Nanobody design against protein-L-isoaspartate O-methyltransferase

Target, Notoacmeibacter protein-L-isoaspartate O-methyltransferase: MMSEGFAAFALRARENGITDPALVSAFEKAGRDHFVDPAYRDAIWQPRSLPIKCGETLESPDQQIRILARLDLKPGLNVLEIGTGSGFTAAVIGAQAEKLISVERYRTLATAAAGQMKRLGFTHVSIRHGSAFDVLETGEGPFDRMIVWSSFSELPRNISNMMASGGIAVLAIGEPEQQQTVARLEKVGSRFERTDFATARMQPLAEEKALFL

Starting nanobody binder, numbered sequentially along the chain: QVQLVESGGGLVQAGGSLRLSCAASGRTSSLKATGWFRQAQGKEREFVATITGDGLIVYYTNSVKGRFTISRDDATNTVYLQMNSLKPEDTAIYYCAASRKRIANYPLFPSLVDYWGQGTQVTVSS

Folding the sequences together gives this model.
């Protein structure tokens, strides 16, 4: 049975043009209540962020679905997520992706998120405690889709090497402490075609310069 | 400090192609973005396309996506606009534009342009 909170969220998503039934279903089935402190259970579908451990936040579901809708998830795709957080978006992505690698710098968050993937039976989702640099060393790319939940002041030069031909990356670009632009980068040849579609106030990526070496 | 010289404009029938060139000279190493604007008679100058100084990111206005391609040749400090499948509404004066400012939010706005070319006329007949 659909909760009142989820029904309200789904209606808001539809009113904003987000109608992909697989994505909306993935949001419901991921079980967002499992990813927050029980004290916030009544607020999980409100259009606001919620605190999680390590001084981090779970982004509002409205922002998450807006961003993930532009990632254009499909069956059969290899996906990289940077910034697992609670693991909620990893669960949403995992419902659709062939393979997901999700990287989290905080051990506490990574361990909890991995437990959630096990609960969901998502053996194709790997939560990695560390940096995206570790993913590059294992040779697990190039990726069809990449989502970064942190901001960049400038796009790293080597991002192209991480992306498969025709691949899509979604990330925030802008200065720290300012409103950033959420950009969709589609790889066309050796270049990305950029489309801006949203705004965000994401924290900067802690290891930005090391991420793509 | 920087001079921009456009070339390649002209008259072409609908469905045809043209390639615009923008040669940059002077202290070009300071440029962070180069691109194209256009101005049709009686209208405001509008953004067409931009390419970043490292060549990694391109940005197009919606009306030209799939038809126009921006590129650069670092050896000659030249930016190109390949215009295919031209339509009468593409008729305009095309201006090369360049900026020294790092801009986190694209597209390039006219207020952020440091250098303008003189413009080259593109006329697309039906």
């Amino acid at each position: 049975m659909m909760s009142e909170g989820f029904a309200a969220f789904a209606l808001r998503a539809r009113e904003n043009g987000i109608t992909d039934p697989a994505l909306v279903s993935a949001f419901e089935k991921a079980g967002r209540d499992h990813f927050v402190d029980p004290a916030y259970r009544d607020a999980i579908w409100q259009p606001r962020s919620l605190p999680i451990k390590c001084g981090e936040t779970l982004e509002s579901p409205d922002q998450q679905i807006r961003i993930l809708a532009r990632l254009d998830l499909k069956p059969g795709l290899n996906v990289l997520e940077i910034g697992t957080g609670s693991g909620f978006t990893a669960a949403v992505i995992g419902a659709q992706a062939e393979k997901l690698i999700s990287v989290e710098r905080y051990r506490t968050l990574a361990t909890a998120a991995a437990g959630q993937m096990k609960r969901l039976g998502f053996t194709h989702v790997s939560i990695r405690h560390g940096s995206a640099f570790d993913v590059l060393e294992t040779g697990e790319g190039p990726f069809d889709r990449m989502i970064v939940w942190s901001s960049f002041s400038e796009l790293p030069r080597n991002i192209s090497n991480m992306m498969a031909s025709g691949g899509i990356a979604v990330l925030a670009i802008g200065e720290p402490e300012q409103q950033q632009t959420v950009a969709r980068l589609e790889k066309v040849g050796s270049r990305f075609e950029r489309t801006d579609f949203a705004t965000a106030r994401m924290q900067p990526l802690a290891e930005e310069k090391a991420l793509f070496l | 400090q920087v001079q921009l010289v456009e070339s390649g404009g002209g008259l072409v029938q609908a469905g045809g192609s043209l390639r615009l060139s923008c040669a940059a000279s002077g202290r070009t190493s300071s440029l962070k973005a180069t691109g194209w604007f256009r101005q049709a008679q009686g209208k405001e100058r509008e953004f067409v396309a931009t390419i970043t100084g490292d060549g990694l990111i391109v940005y197009y206005t919606n009306s030209v996506k799939g038809r126009f391609t921006i590129s650069r040749d670092d050896a000659t400090n030249t930016v190109y606009l390949q215009m295919n499948s031209l339509k009468p509404e593409d008729t305009a004066i095309y201006y090369c534009a360049a900026s020294r400012k790092r801009i986190a939010n694209y597209p390039l706005f006219p207020s952020l342009v440091d250098y303008w070319g003189q413009g080259t006329q593109v006329t697309v007949s039906s």

All structures and outcomes here are computed predictions that only experiments could confirm.

1. Problem: The binder's Leu56, in CDR2, rests against target Ser160 and Phe192 and pairs backbones with the latter, while its Tyr106, in CDR3, grazes target Arg194 and Asp196. How do Leu56Val and Tyr106Glu fare? Solution: The design is inferior by the score, so the start remains the running best. No reliable pose emerges, and neither change can be singled out.

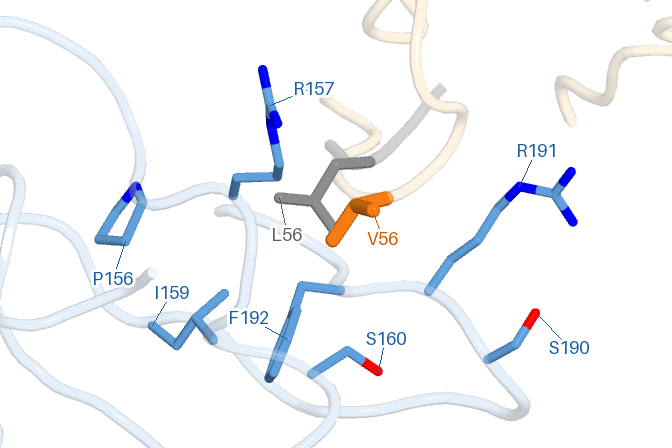
Leu56Val near target Ser160 and Phe192, with the old side chain gray, the new one orange and target residues blue. Throughout, dashed lines are the polar contacts of just the one model drawn; some don't hold up in repeat predictions, and the text doesn't count them.

2. Problem: Binder Ile57 contacts target Leu155 and Arg194, and binder Ala104 contacts target Ile173 and Gly174. What follows from Ile57Tyr with Ala104Ser? Solution: Superior by the score, this becomes the running best. Tyr57 lies against target Leu155, Pro156, Leu185 and Phe192 and hydrogen-bonds to the backbone of that proline. Ser104 makes only glancing contact, and binder Leu56 gains target Arg157. Tyrosine probably suits this patch by covering nonpolar side chains while its hydroxyl finds a polar partner.

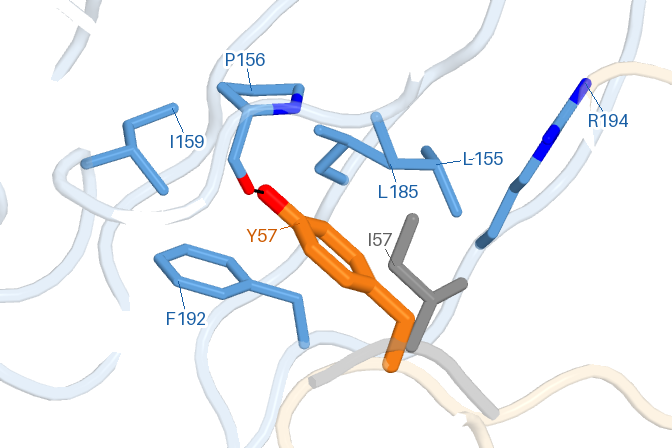
Ile57Tyr among target Leu155, Pro156, Leu185 and Phe192.

3. Problem: Neither Leu108 nor Leu112 in CDR3 keeps contact with the target. Do Leu108Asn and Leu112Ile matter? Solution: The pair is superior by the score and is carried forward. The new residues also lack lasting contacts, so the interface offers no explanation.

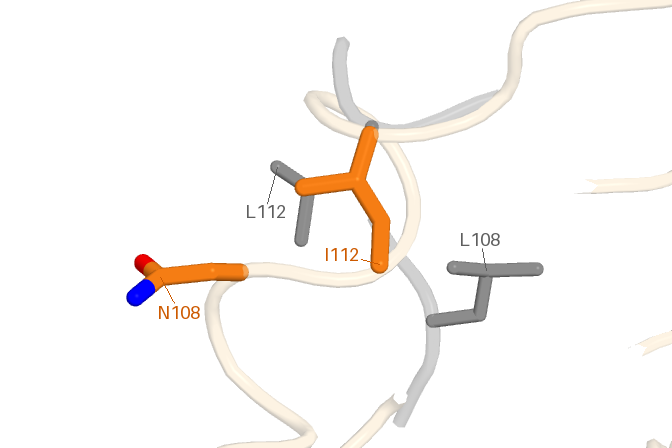
Leu108Asn and Leu112Ile, with the old binder laid onto the new pose.

4. Problem: Binder Tyr57 covers the patch around target Leu155, and the backbone of binder Ser104 now hydrogen-bonds to target Arg194. What do Tyr57Asp and Ser104Val do? Solution: They leave the design far inferior by the score and are dropped. The binder cannot be placed reliably. A short, charged aspartate plausibly suits the nonpolar patch poorly, though the valine may contribute.

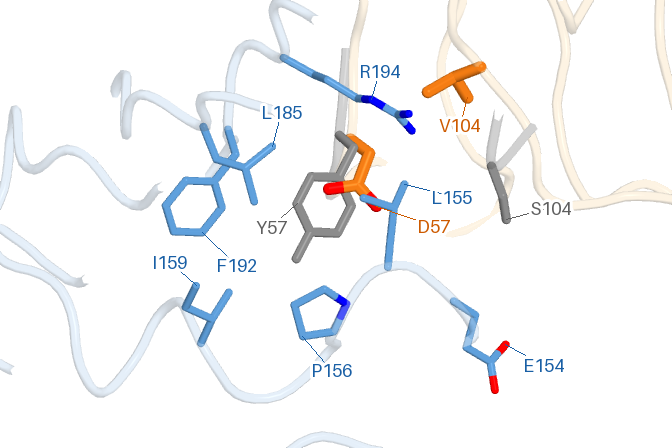
Tyr57Asp and Ser104Val laid onto the earlier pose, near target Leu155, Phe192 and Arg194.

5. Problem: Binder Tyr59 leans on target Arg194 and Thr195, and binder Ile103 bonds to that arginine through its backbone. How does Tyr59Ile with Ile103Leu compare? Solution: It is about level by the score, and the running best stands. Ile59 touches only target Arg194, which binder Tyr106 no longer rests on, and Leu103 keeps the backbone bond. An aromatic ring at 59 thus seems dispensable.

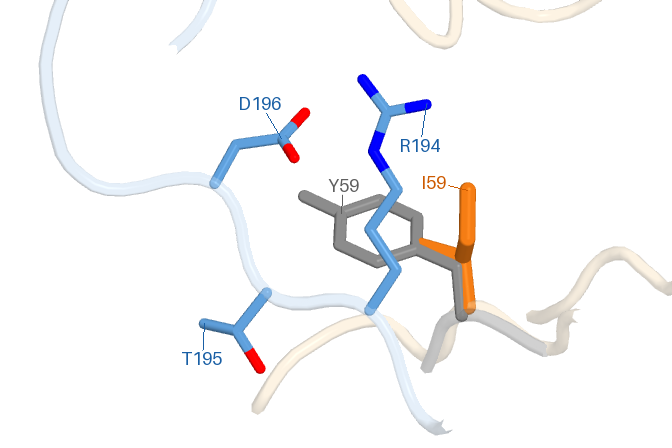
Tyr59Ile beside target Arg194, Thr195 and Asp196.

6. Problem: Given binder Ile103's backbone bond to target Arg194, what does Ile103Val do alone? Solution: The result is comparable by the score and is not kept. Val103 only brushes the arginine, suggesting that the bond counts for little in this setting.

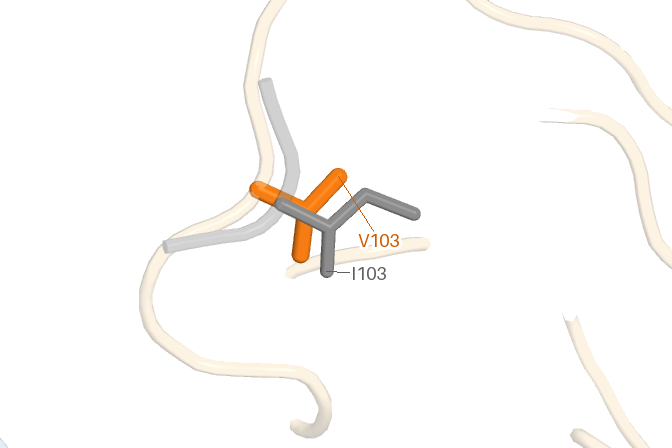
Ile103Val in the binder.

7. Problem: Binder Tyr57 bonds to the backbone of target Pro156, and binder Tyr106 lies against target Arg194. What happens with Tyr57Trp and Tyr106Phe? Solution: Far inferior by the score, the design is set aside. It has no dependable pose. Tryptophan may be too bulky and lacks tyrosine's hydroxyl, but the change at 106 could also matter.

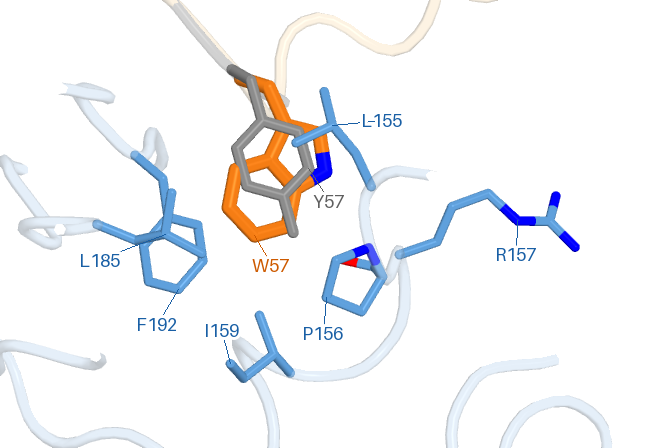
Tyr57Trp near target Leu155, Pro156, Leu185 and Phe192.

8. Problem: Binder Val58 pairs backbones with target Phe192 and Arg194 and touches Glu193 between them, while binder Tyr59 contacts target Arg194 and Thr195. What of Val58Leu with Tyr59Asn? Solution: The running best stays, as this design is far inferior by the score. Its placement is uncertain. Valine and tyrosine favor an extended strand more than their replacements do, so the pairing may suffer.

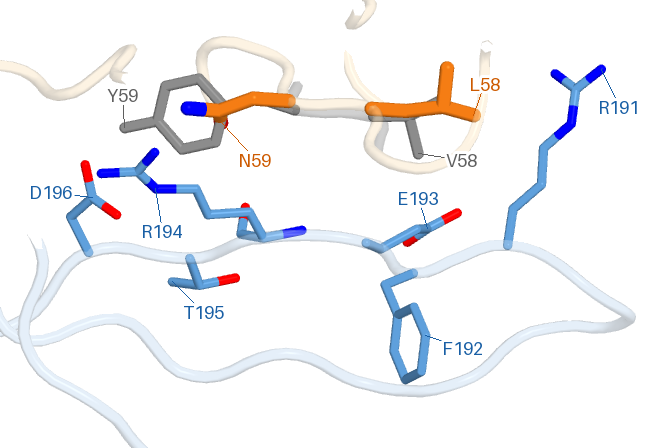
Val58Leu and Tyr59Asn along target Arg191 to Asp196.

9. Problem: Binder Val58 sits against target Glu193, and binder Ser104's backbone bonds to target Arg194. How do Val58Tyr and Ser104Glu perform? Solution: By the score they are far inferior, and neither is kept. Tyr58 preserves the backbone pairing and touches target Arg191, Phe192 and Glu193, but Glu104 lies near target Glu175. Repulsion between these negative charges is a likely cause, though it is not isolated.

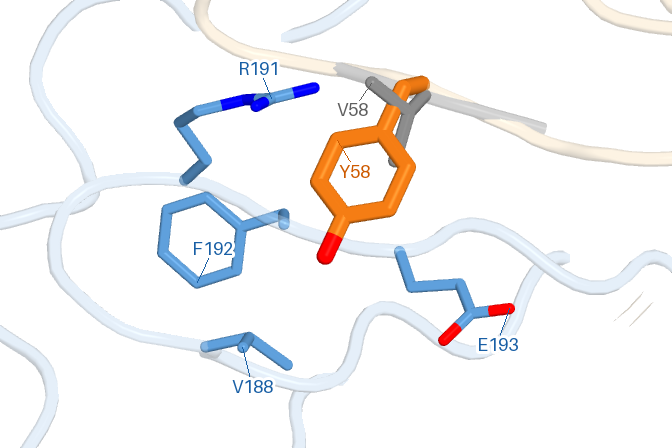
Val58Tyr near target Arg191, Phe192 and Glu193.

10. Problem: Binder Tyr59 and Ile103 both contact target Arg194, the tyrosine also reaching target Thr195. What comes of Tyr59Pro with Ile103Leu? Solution: This design is far inferior by the score and is discarded. No trustworthy pose results. Since design 5 tolerates Leu103, proline is the likelier culprit, perhaps distorting the backbone beside the strand pairing.

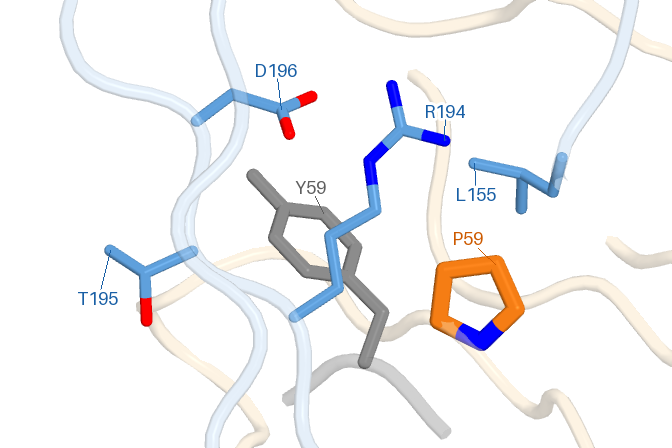
Tyr59Pro beside target Arg194, Thr195 and Asp196.

11. Problem: Binder Arg102 forms salt bridges with target Glu154 and Glu175 and bonds to the backbone of target Ser153, while binder Ile103 bonds to target Arg194. Where do Arg102Asn and Ile103Val lead? Solution: They give a new running best, superior by the score. Asn102 merely skims target Glu154, and Val103 target Arg194. Binder Ser104 gains a bond to the backbone of target Leu155, while binder Tyr106 loses its packing. Ile103Val alone is neutral, which points to the change at 102, perhaps because it lets the loop resettle.

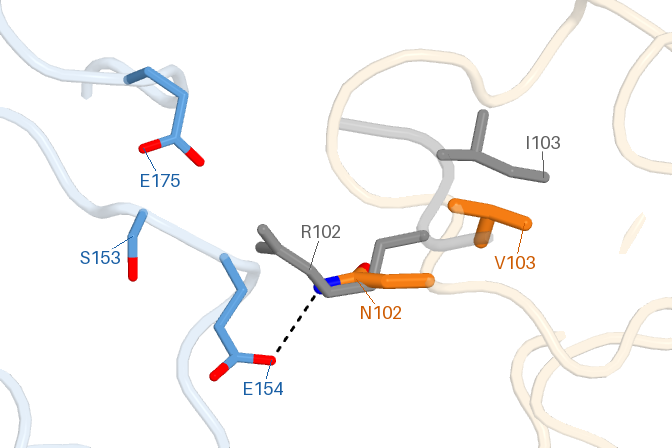
Arg102Asn and Ile103Val with target Ser153, Glu154 and Glu175.

12. Problem: Binder Ala33, in CDR1, has no persistent target contact, and binder Asn102 grazes target Glu154. What is the effect of Ala33Val and Asn102Gly? Solution: The design proves superior by the score, and both changes stay. Neither new residue holds the target, but binder Lys32 gains a salt bridge to target Glu154, binder Val103 a backbone bond to target Arg194, and binder Ser104 contact with target Ile173. The benefit seems indirect, possibly through loop shape.

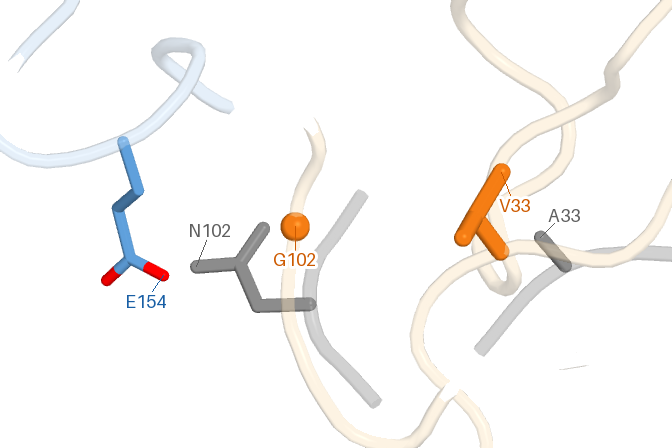
Asn102Gly and Ala33Val with target Glu154.

13. Problem: Binder Tyr57 still contacts target Leu155, Pro156, Leu185 and Phe192. How does Tyr57Ile fare alone? Solution: The reversal is inferior by the score, so tyrosine stays. Ile57 reaches only target Leu155 and Arg194, without the hydrogen bond. Binder Leu56 also loses target Arg157, and binder Tyr59 loses target Asp196. This isolates tyrosine's value, which probably comes from its reach and its hydroxyl.

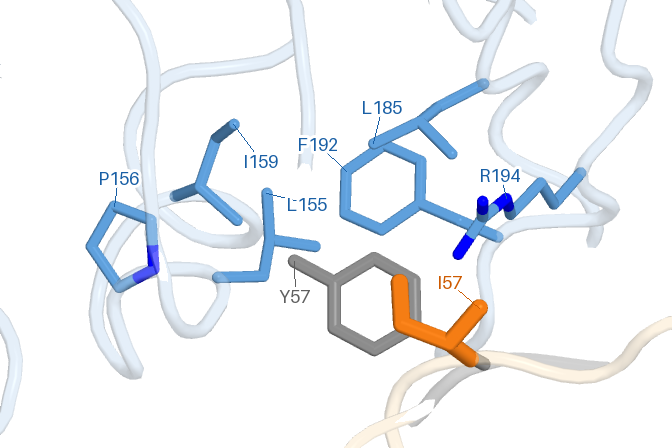
Tyr57Ile among target Leu155, Pro156, Phe192 and Arg194.

14. Problem: Binder Lys32 forms a salt bridge with target Glu154 but lies near the like-charged target Arg157. What does Lys32Tyr bring? Solution: The design comes out far inferior by the score, and lysine is retained. Tyr32 hardly reaches target Glu154 and Leu155, and backbone bonds vanish from binder Val103 to target Arg194 and from binder Ser104 to target Thr181. The salt bridge apparently outweighs the repulsion and may help position CDR3.

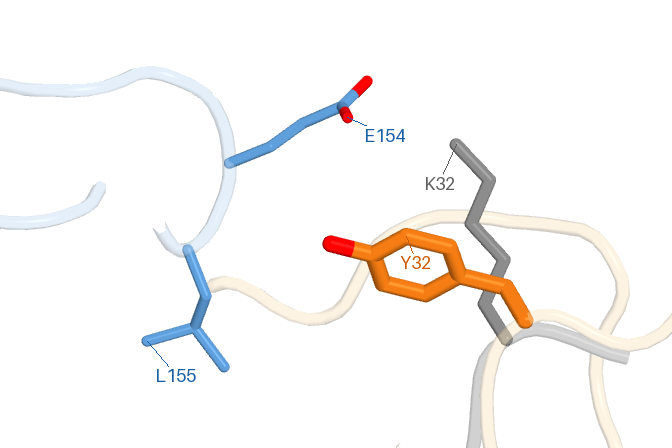
Lys32Tyr near target Glu154 and Leu155.

15. Problem: Binder Ser104 touches target Ile173 and bonds through its backbone to target Thr181 and Arg194, and binder Tyr106 again rests on that arginine. What about Ser104Gly with Tyr106Trp? Solution: The pair is far inferior by the score and is left behind. Trp106 contacts target Leu155 and Arg194, but Gly104 keeps only its bond to the arginine, and binder Val103 loses its own. Glycine may loosen the loop, or tryptophan may displace it.

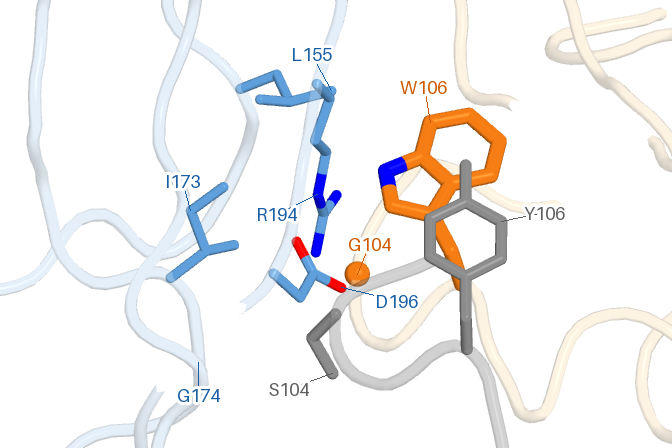
Ser104Gly and Tyr106Trp near target Leu155, Ile173 and Arg194.

16. Problem: Binder Asn105 lightly touches target Thr181 and Arg194. How does Asn105Tyr compare? Solution: It is superior by the score and becomes the running best. Tyr105 only brushes target Thr181, so the contacts leave the gain unexplained.

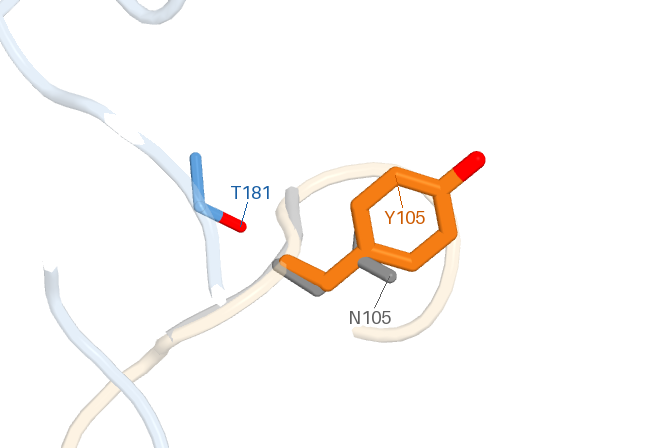
Asn105Tyr beside target Thr181.

Design 16 is the overall best, far superior to the start by the score, with a confidently predicted interface. It carries Ala33Val, Ile57Tyr, Arg102Gly, Ile103Val, Ala104Ser, Asn105Tyr, Leu108Asn and Leu112Ile.

Final sequence: QVQLVESGGGLVQAGGSLRLSCAASGRTSSLKVTGWFRQAQGKEREFVATITGDGLYVYYTNSVKGRFTISRDDATNTVYLQMNSLKPEDTAIYYCAASRKGVSYYPNFPSIVDYWGQGTQVTVSS

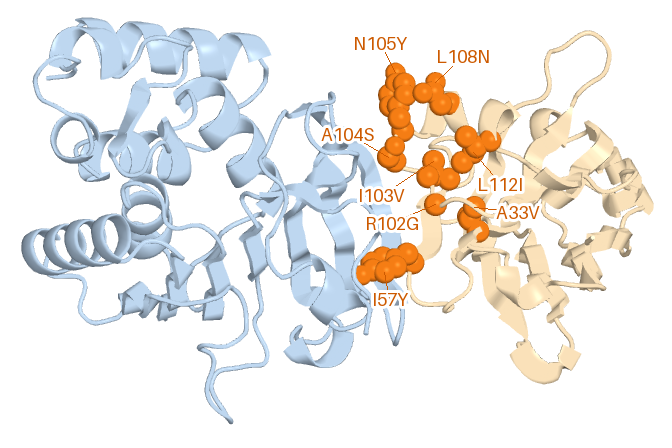
The final complex, with the target pale blue, the binder pale orange and side chains that differ from the start as orange spheres.

The predictions favor a binder whose Leu56 and Val58 pair backbones with the target strand from Phe192 to Arg194, and whose Tyr57 covers the nonpolar patch around target Leu155 while bonding to the backbone of target Pro156. They also favor a positive lysine at binder position 32, facing target Glu154. In CDR3 they prefer a small residue at 102, serine at 104 against target Ile173, and tyrosine at 105, with the loop's backbone bonding to target Thr181 and Arg194. Binder position 59 accepts tyrosine or isoleucine.

The clearest changes to avoid for predicted binding are Tyr57Ile and Lys32Tyr. Paired changes also caution against aspartate or tryptophan at 57, larger residues at 58, proline or asparagine at 59, glutamate, valine or glycine at 104, and replacing Leu56 or Tyr106 in the binder.